Scientist: How can a nanobody grip a helical surface that mixes small and greasy side chains with lysines on one side and glutamates on the other? The target is a DoxX family protein from an unclassified Rothia.

Target sequence: MILSQLASRTALASIFLLGGKSQVENAEYIGGAVSSVAKKYNLLVEGTQVAKLSGITMATLGTTLALGLAPRTSAVVLAGMLVPTTVIGHPFWSMEDGAEKTNHTISAIKNLSIIGGLLHLATKK

Starting nanobody: EVQLVESGGGVVQPGGSLRLSCVASRIDYYLYHMAWYRQTPGNQRDWLATIDGNGGTYYADSVKGRFTVSRDNAKNTVYLQMNSLRPEDTALYYCRDYLLGYWGQGTLVTVSS

The predicted pose of the binder on its target:
């Protein structure tokens, strides 16, 4: 009901509020990785600015999601943002079998679960 | 084109220590998810240690407790501190970028009396 929807939106929003803050605070470091990946695909981007903008976007949409302001749109955009976030942060396919690969695979699966929750929220009537 | 460059290899006595360094050939390439490997003649490269972009460190059982991977983000450099070296640690040591898959040229470490 309404209380459960508030709890759901708030729970889903929480990681984007924290992650958005962290991404702004570490924008040069994360931006370096973004620029390196972009160059592989022949894209010239200001990685630091992309990291800052995406962090601000996550925090903003996490807030609007939690407050129920345009929650479907917020959920869709946040779900889409998790895809590149997971690729850069948890490239388990490149890792050697063992604890490292397992930890990053679990983290990627957790992000997939969050995407599922966001898409359910965005498509629910 | 980016090339990874290892340094710090050399000859050391058993029980000794070395610190290897890994840098990118271009200053605009950031080292993020990085790993160390080694290779002896006629064998495939063996994974040794990883430092991921989140600061997590992982080690192969053969080097755990003796080798330490670390990074200095200000210098965009990744290190492998090798302690208590043994003759079987003699190999060509490589760094690797997991995000884009680049390899270095390798630096030779020889542990011999």
């Amino acid at each position: 009901m309404i209380l459960s929807q508030l709890a759901s939106r708030t729970a889903l929003a929480s990681i984007f509020l924290l992650g958005g803050k962290s991404q702004v605070e570490n924008a040069e470091y994360i931006g370096g990785a973004v620029s390196s990946v972009a160059k592989k695909y022949n894209l010239l981007v200001e990685g630091t600015q992309v990291a800052k903008l995406s962090g601000i976007t996550m925090a903003t949409l996490g807030t609007t999601l939690a407050l129920g302001l345009a929650p479907r749109t917020s959920a869709v955009v946040l779900a889409g943002m998790l895809v590149p976030t997971t690729v850069i942060g948890h490239p388990f396919w490149s890792m050697e079998d063992g604890a490292e690969k397992t930890n990053h695979t679990i983290s990627a699966i957790k992000n997939l679960s969050i995407i599922g929750g966001l898409l359910h929220l965005a498509t629910k009537k | 084109e980016v090339q990874l460059v290892e340094s710090g290899g050399g000859v050391v006595q058993p029980g000794g220590s070395l610190r290897l360094s890994c840098v990118a050939s271009r200053i605009d390439y950031y080292l993020y998810h990085m790993a160390w490997y080694r290779q002896t003649p006629g064998n495939q490269r063996d994974w040794l240690a990883t430092i991921d972009g989140n600061g997590g460190t992982y080690y192969a059982d053969s080097v755990k407790g003796r080798f330490t991977v670390s990074r200095d983000n200000a210098k965009n450099t990744v290190y492998l501190q090798m302690n208590s070296l043994r003759p079987e640690d003699t190999a060509l040591y490589y760094c690797r970028d997991y995000l884009l898959g680049y390899w270095g040229q390798g630096t030779l470490v020889t542990v011999s009396s």

Colleague: It has to match shape and charge together. All structures and binding effects here come from computation rather than measurement. Numbering runs sequentially along each chain, without an antibody scheme.

Scientist: Take Y30Q with Y98F. Binder Tyr30 in CDR1 rests on target Tyr29 and Gly32, and Tyr98 in CDR3 on target Ser94 and Met95. Their backbones hydrogen-bond to target Ser36 and Ser94, respectively.

Colleague: The pair is predicted to be very damaging, so the start remains our reference, the best design so far. No reliable pose emerges, and neither swap can be blamed alone.

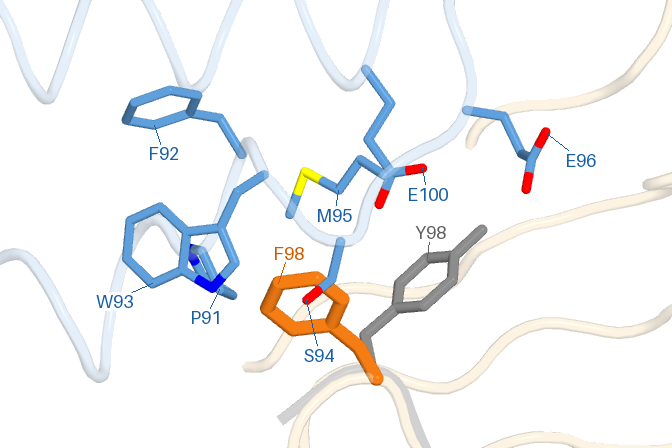
Y98F overlaid on the earlier pose near target Ser94 and Met95, with the old side chain gray, the new orange and target residues blue. The close-ups each come from a single predicted structure, whose polar contacts are dashed; only those that persist from model to model count as bonds in the text.

Scientist: What about Y29D? The binder's own Tyr29, in CDR1, leans on target Ser36.

Colleague: Predicted affinity increases, making this the reference. Asp29 forms a salt bridge with target Lys39, and binder Leu100 gains a backbone hydrogen bond to target Lys40. An acid probably suits this positive patch.

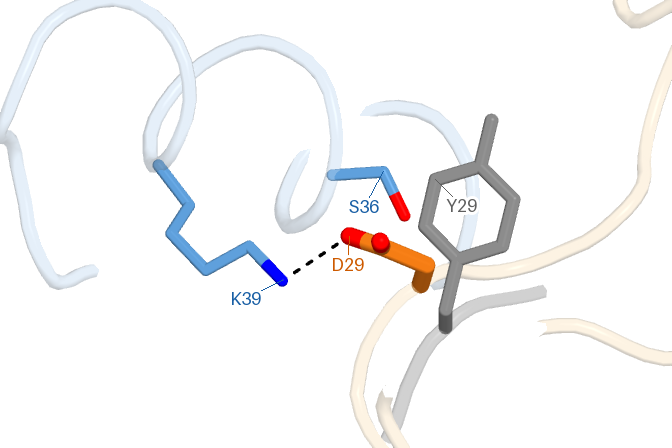
Y29D beside target Ser36 and Lys39.

Scientist: And G53T? Binder Gly53 in CDR2 hydrogen-bonds through its backbone to target Tyr29.

Colleague: That is predicted to be very harmful, leaving no trustworthy pose. Threonine branches close to the backbone and may not fit where glycine does.

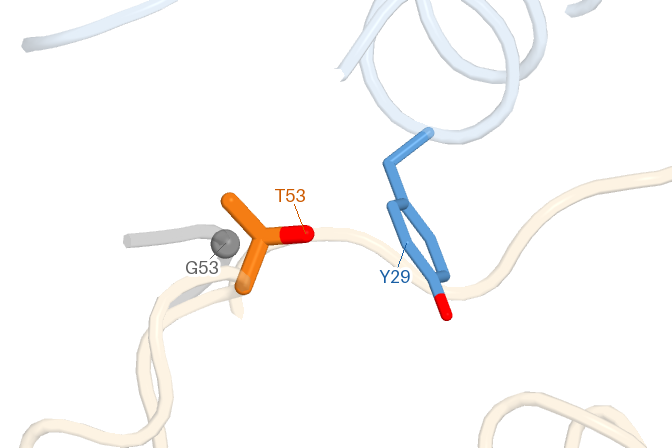
G53T beside target Tyr29.

Scientist: How does G53M fare at that same contact?

Colleague: It is inferior by the score. Met53 lies against target Tyr29 without the hydrogen bond, while binder Asp28 and Leu100 lose packing on target Lys39 and Lys40. Both swaps suggest there is little room for a side chain.

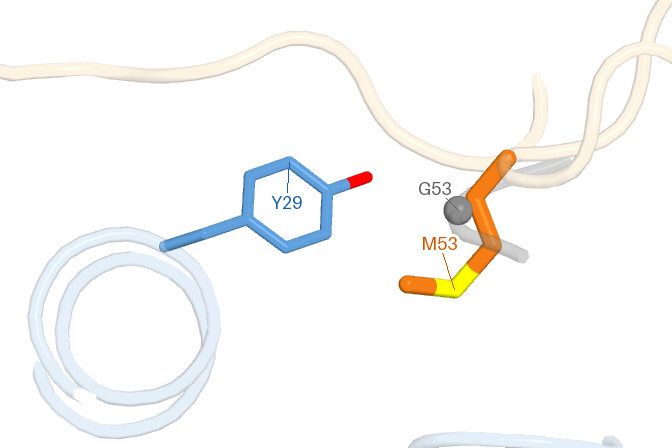
G53M beside target Tyr29.

Scientist: Consider D29Q with Y32V. Binder Asp29 pairs with target Lys39, and Tyr32, also in CDR1, covers target Tyr29 and Ala33.

Colleague: Predicted affinity decreases. Val32 keeps both partners, but Gln29 only grazes target Ser36. The lost salt bridge is a plausible cause, though the smaller valine may contribute.

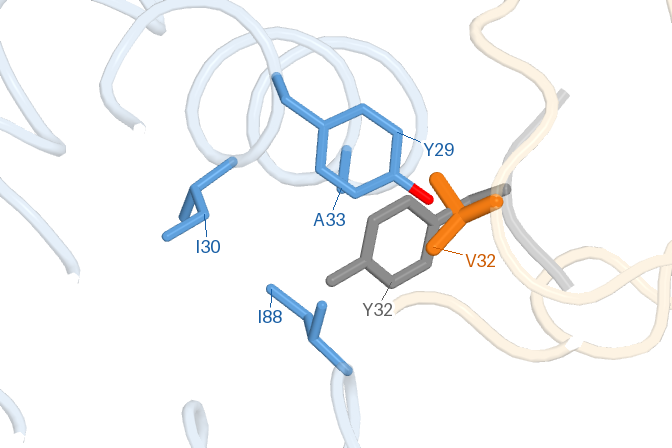
Y32V near target Tyr29, Ala33 and Ile88.

Scientist: What of R26Q with Y98S? Binder Arg26 in CDR1 sits near target Lys39, and Tyr98 contacts target Ser94 and Met95.

Colleague: Together they are predicted to be advantageous, and both enter the reference. Gln26 brushes Lys39, while Ser98 sheds the ring's packing but keeps the backbone bond to Ser94. Relief of repulsion between positive charges may explain it, but neither swap is tested alone.

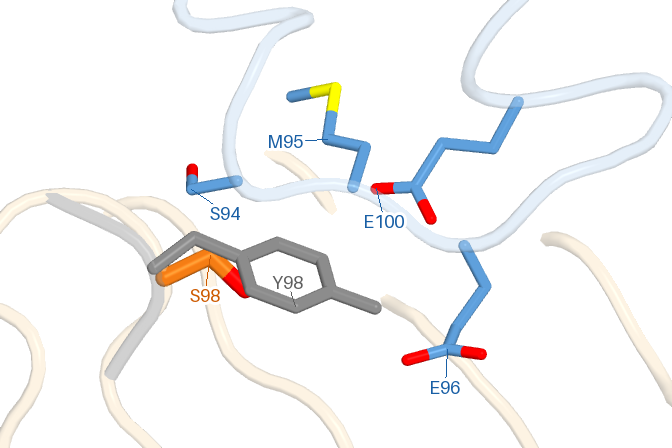
Y98S near target Ser94 and Met95.

Scientist: Now S98E with L100I, in CDR3. Binder Ser98 bonds to target Ser94; Leu100 nestles against target Ser36, Val37 and Lys40.

Colleague: This variant is far inferior by the score and has no dependable pose. Glutamate might be repelled by nearby target acids, or isoleucine's branching might fit poorly.

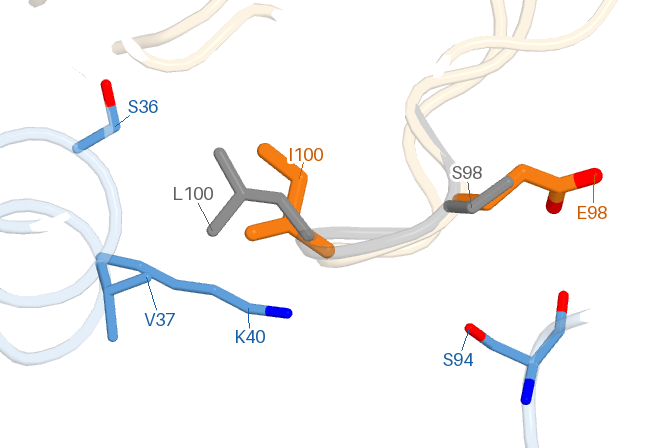
S98E and L100I overlaid on the earlier pose, near target Ser36, Val37, Lys40 and Ser94.

Scientist: What does L31W do? Binder Leu31 in CDR1 hardly reaches target Tyr29.

Colleague: Predicted affinity decreases sharply. With no credible pose, contacts cannot say why, though the bulky indole may crowd the loop.

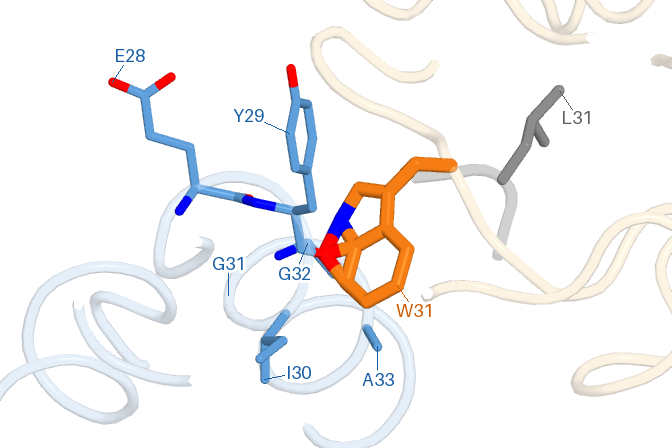
L31W near target Glu28, Tyr29 and Gly32.

Scientist: And Y32K? In this reference, binder Tyr32 lies across target Tyr29, Ala33 and Ile88.

Colleague: It is predicted to be highly damaging, and the binder's placement becomes uncertain. This largely nonpolar patch probably suits a ring better than a flexible, charged chain.

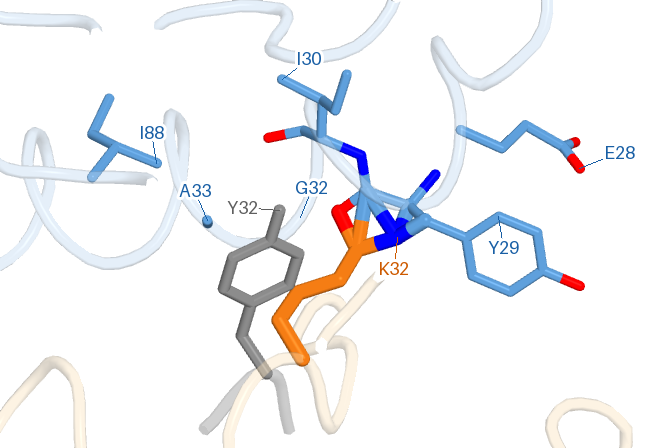
Y32K near target Tyr29, Ala33 and Ile88.

Scientist: How about L100A? Binder Leu100 touches target Ser36, Val37 and Lys40, with a backbone bond to that lysine.

Colleague: The swap is predicted to be harmful. Ala100 only skims Ser36 and Lys40, and the bond is gone. A methyl group seems too short to fill this space.

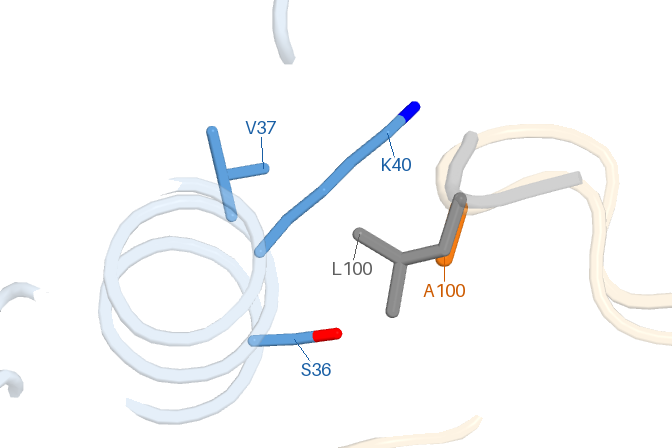
L100A beside target Ser36, Val37 and Lys40.

Scientist: Take Y58H. Binder Tyr58 in CDR2 rests on target Ala99 and Glu100 and hydrogen-bonds to target Asn103.

Colleague: Predicted affinity decreases. His58 keeps the bond but loses the packing, and binder Tyr37 and Thr50 lose hydrogen bonds to target Glu96 and Glu100. New contacts, including a salt bridge from binder Arg96 to target Glu96, apparently cannot compensate.

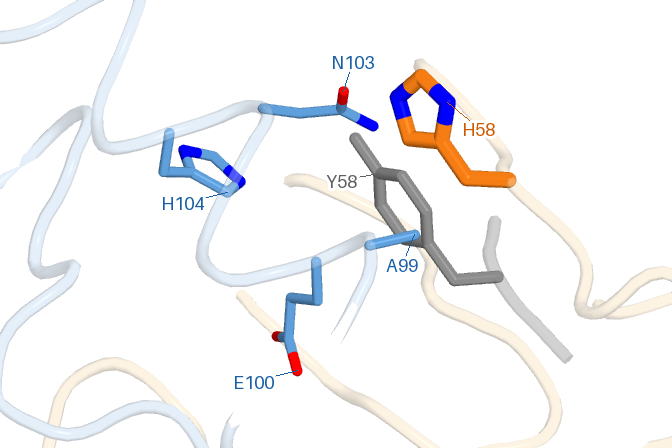
Y58H near target Ala99, Glu100 and Asn103.

Scientist: What happens with S98V, where the binder's serine makes a backbone bond to target Ser94?

Colleague: It is predicted to be tolerated, with essentially no change, so the reference keeps serine. Val98 retains the bond and adds packing on Ser94, while binder Tyr58 loses its bond to target Asn103. The backbone may matter more here than the choice between these small side chains.

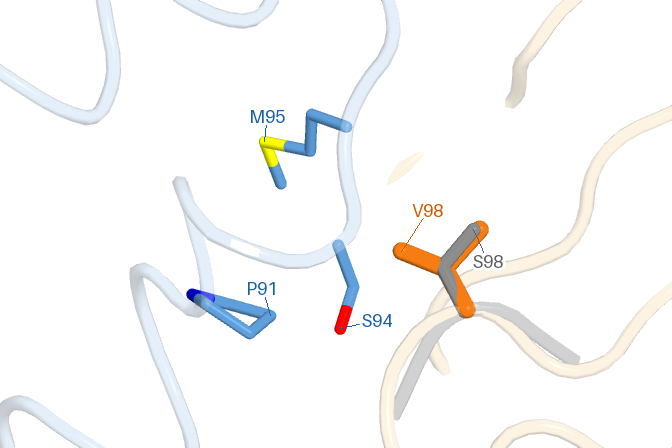
S98V near target Pro91, Ser94 and Met95.

Scientist: And Y30F? Binder Tyr30 now sits on target Gly32, its backbone bonded to target Ser36.

Colleague: This is predicted to be helpful and joins the reference. Phe30 keeps both contacts and adds target Tyr29, although binder Arg71 loses its bond to that tyrosine and binder Tyr37 its packing on target Glu96. Dropping the hydroxyl may let the rings settle together.

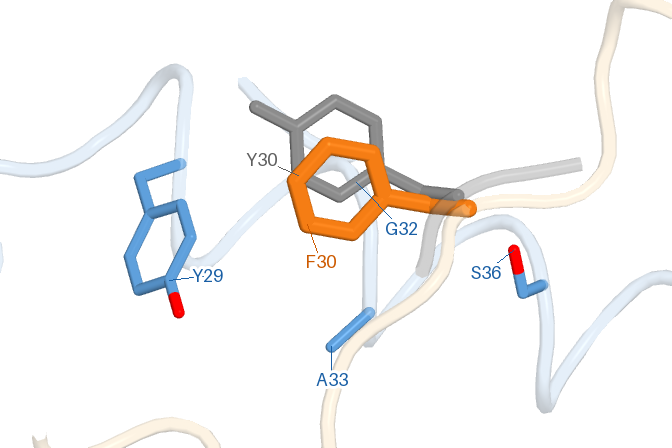
Y30F near target Tyr29, Gly32 and Ser36.

Scientist: Consider D28Y with N54K. Binder Asp28 in CDR1 forms a salt bridge with target Lys39; Asn54 in CDR2 lightly touches target Gly89, His90 and His104.

Colleague: Predicted affinity decreases greatly. Tyr28 merely grazes target Ser36, and Lys54 lies on target Tyr29. Binder Gln26 and Ile27 gain backbone bonds, but Phe30 loses its bond to Ser36, and binder His33 its bonds to target Ile88 and Gly89. The interface seems to shift, and either swap could be responsible.

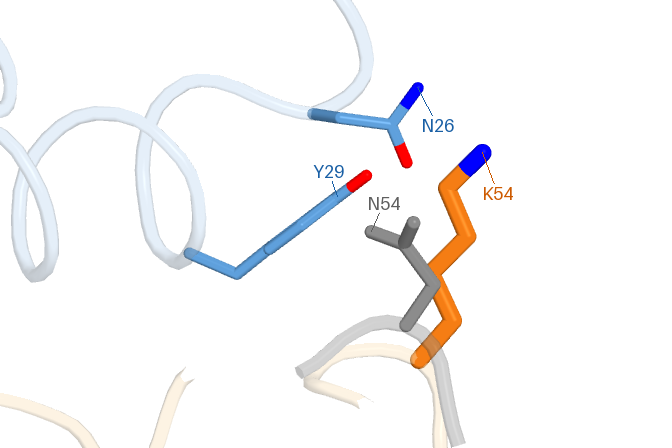
N54K near target Asn26 and Tyr29, with the old binder overlaid on the new pose.

Scientist: What about Y32P, replacing the binder ring that meets target Tyr29, Ala33 and Ile88?

Colleague: It is far inferior by the score, with no convincing pose. Proline removes the aromatic surface and restricts the backbone, and either could unsettle CDR1.

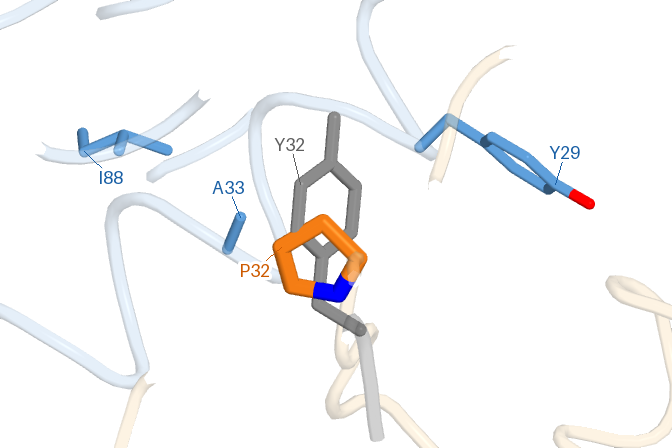
Y32P near target Tyr29, Ala33 and Ile88.

Scientist: Now F30Y with Y102F. Binder Phe30 packs against target Tyr29 and Gly32; Tyr102 in CDR3 just reaches target Lys40.

Colleague: The pair is predicted to be harmful. Tyr30 loses target Tyr29, although binder Tyr37 and Arg71 regain their contacts, and Phe102 has no lasting partner. Undoing Y30F may be explanation enough, leaving Y102F's effect unclear.

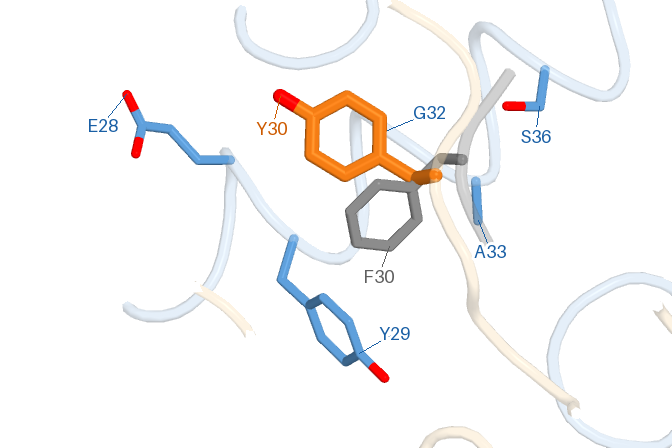
F30Y near target Tyr29, Gly32 and Ser36.

Scientist: And Y102D, at that same glancing contact with target Lys40?

Colleague: It is predicted to be severely damaging. Asp102 finds no stable partner, and binder Asp28 loses packing on target Lys39, while binder Tyr37 regains it on target Glu96. These small changes do not explain so large a drop.

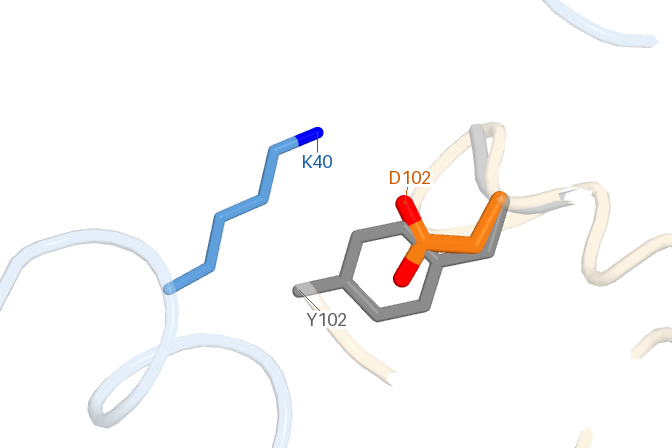
Y102D near target Lys40.

Scientist: How does Y58K fare? Binder Tyr58 still lies on target Ala99 and Glu100.

Colleague: Predicted affinity decreases steeply, and no pose is reliable. Despite the nearby glutamate, lysine, like histidine, probably cannot replace tyrosine's broad packing face.

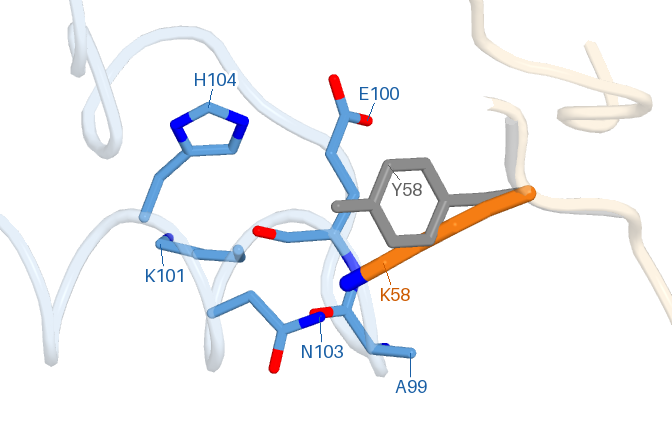
Y58K overlaid on the earlier pose near target Ala99, Glu100 and Asn103.

Scientist: Which design comes out best overall?

Colleague: The one carrying R26Q, Y29D, Y30F and Y98S. It is far superior to the start by the score, with moderate confidence in its predicted interface.

Final sequence: EVQLVESGGGVVQPGGSLRLSCVASQIDDFLYHMAWYRQTPGNQRDWLATIDGNGGTYYADSVKGRFTVSRDNAKNTVYLQMNSLRPEDTALYYCRDSLLGYWGQGTLVTVSS

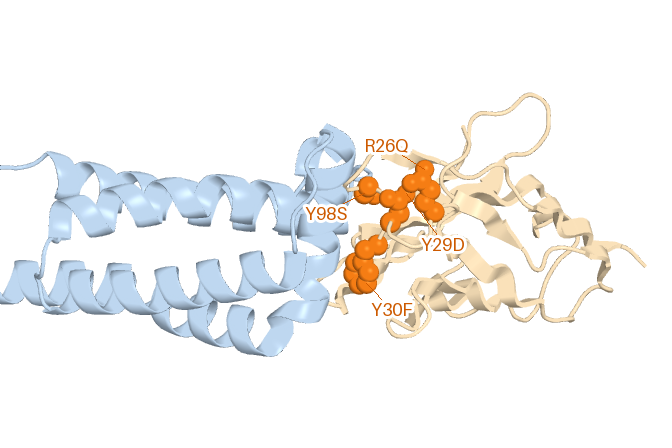
The final complex, with the target pale blue, the binder pale orange and side chains that differ from the start as orange spheres.

Scientist: So what does this target want from a binder?

Colleague: The predictions favor acids at binder positions 28 and 29 facing target Lys39, with neutral Gln26 alongside. They favor aromatic Phe30 and Tyr32 around target Tyr29, with glycine at binder position 53. Binder Leu99 and Leu100 supply nonpolar bulk against target Val37, and Tyr58 a broad ring over target Ala99 and Glu100. Serine or valine serves at binder position 98, whose backbone bonds to target Ser94.

Binder His33, Tyr37, Thr50 and Asp52 add modelled hydrogen bonds, though no variant changes them. The predictions argue against added bulk at binder positions 31 and 53, lysine or proline at 32, and shrinking 58 or 100. They also discourage adding a charge merely because its opposite is nearby, as with Y58K and Y102D.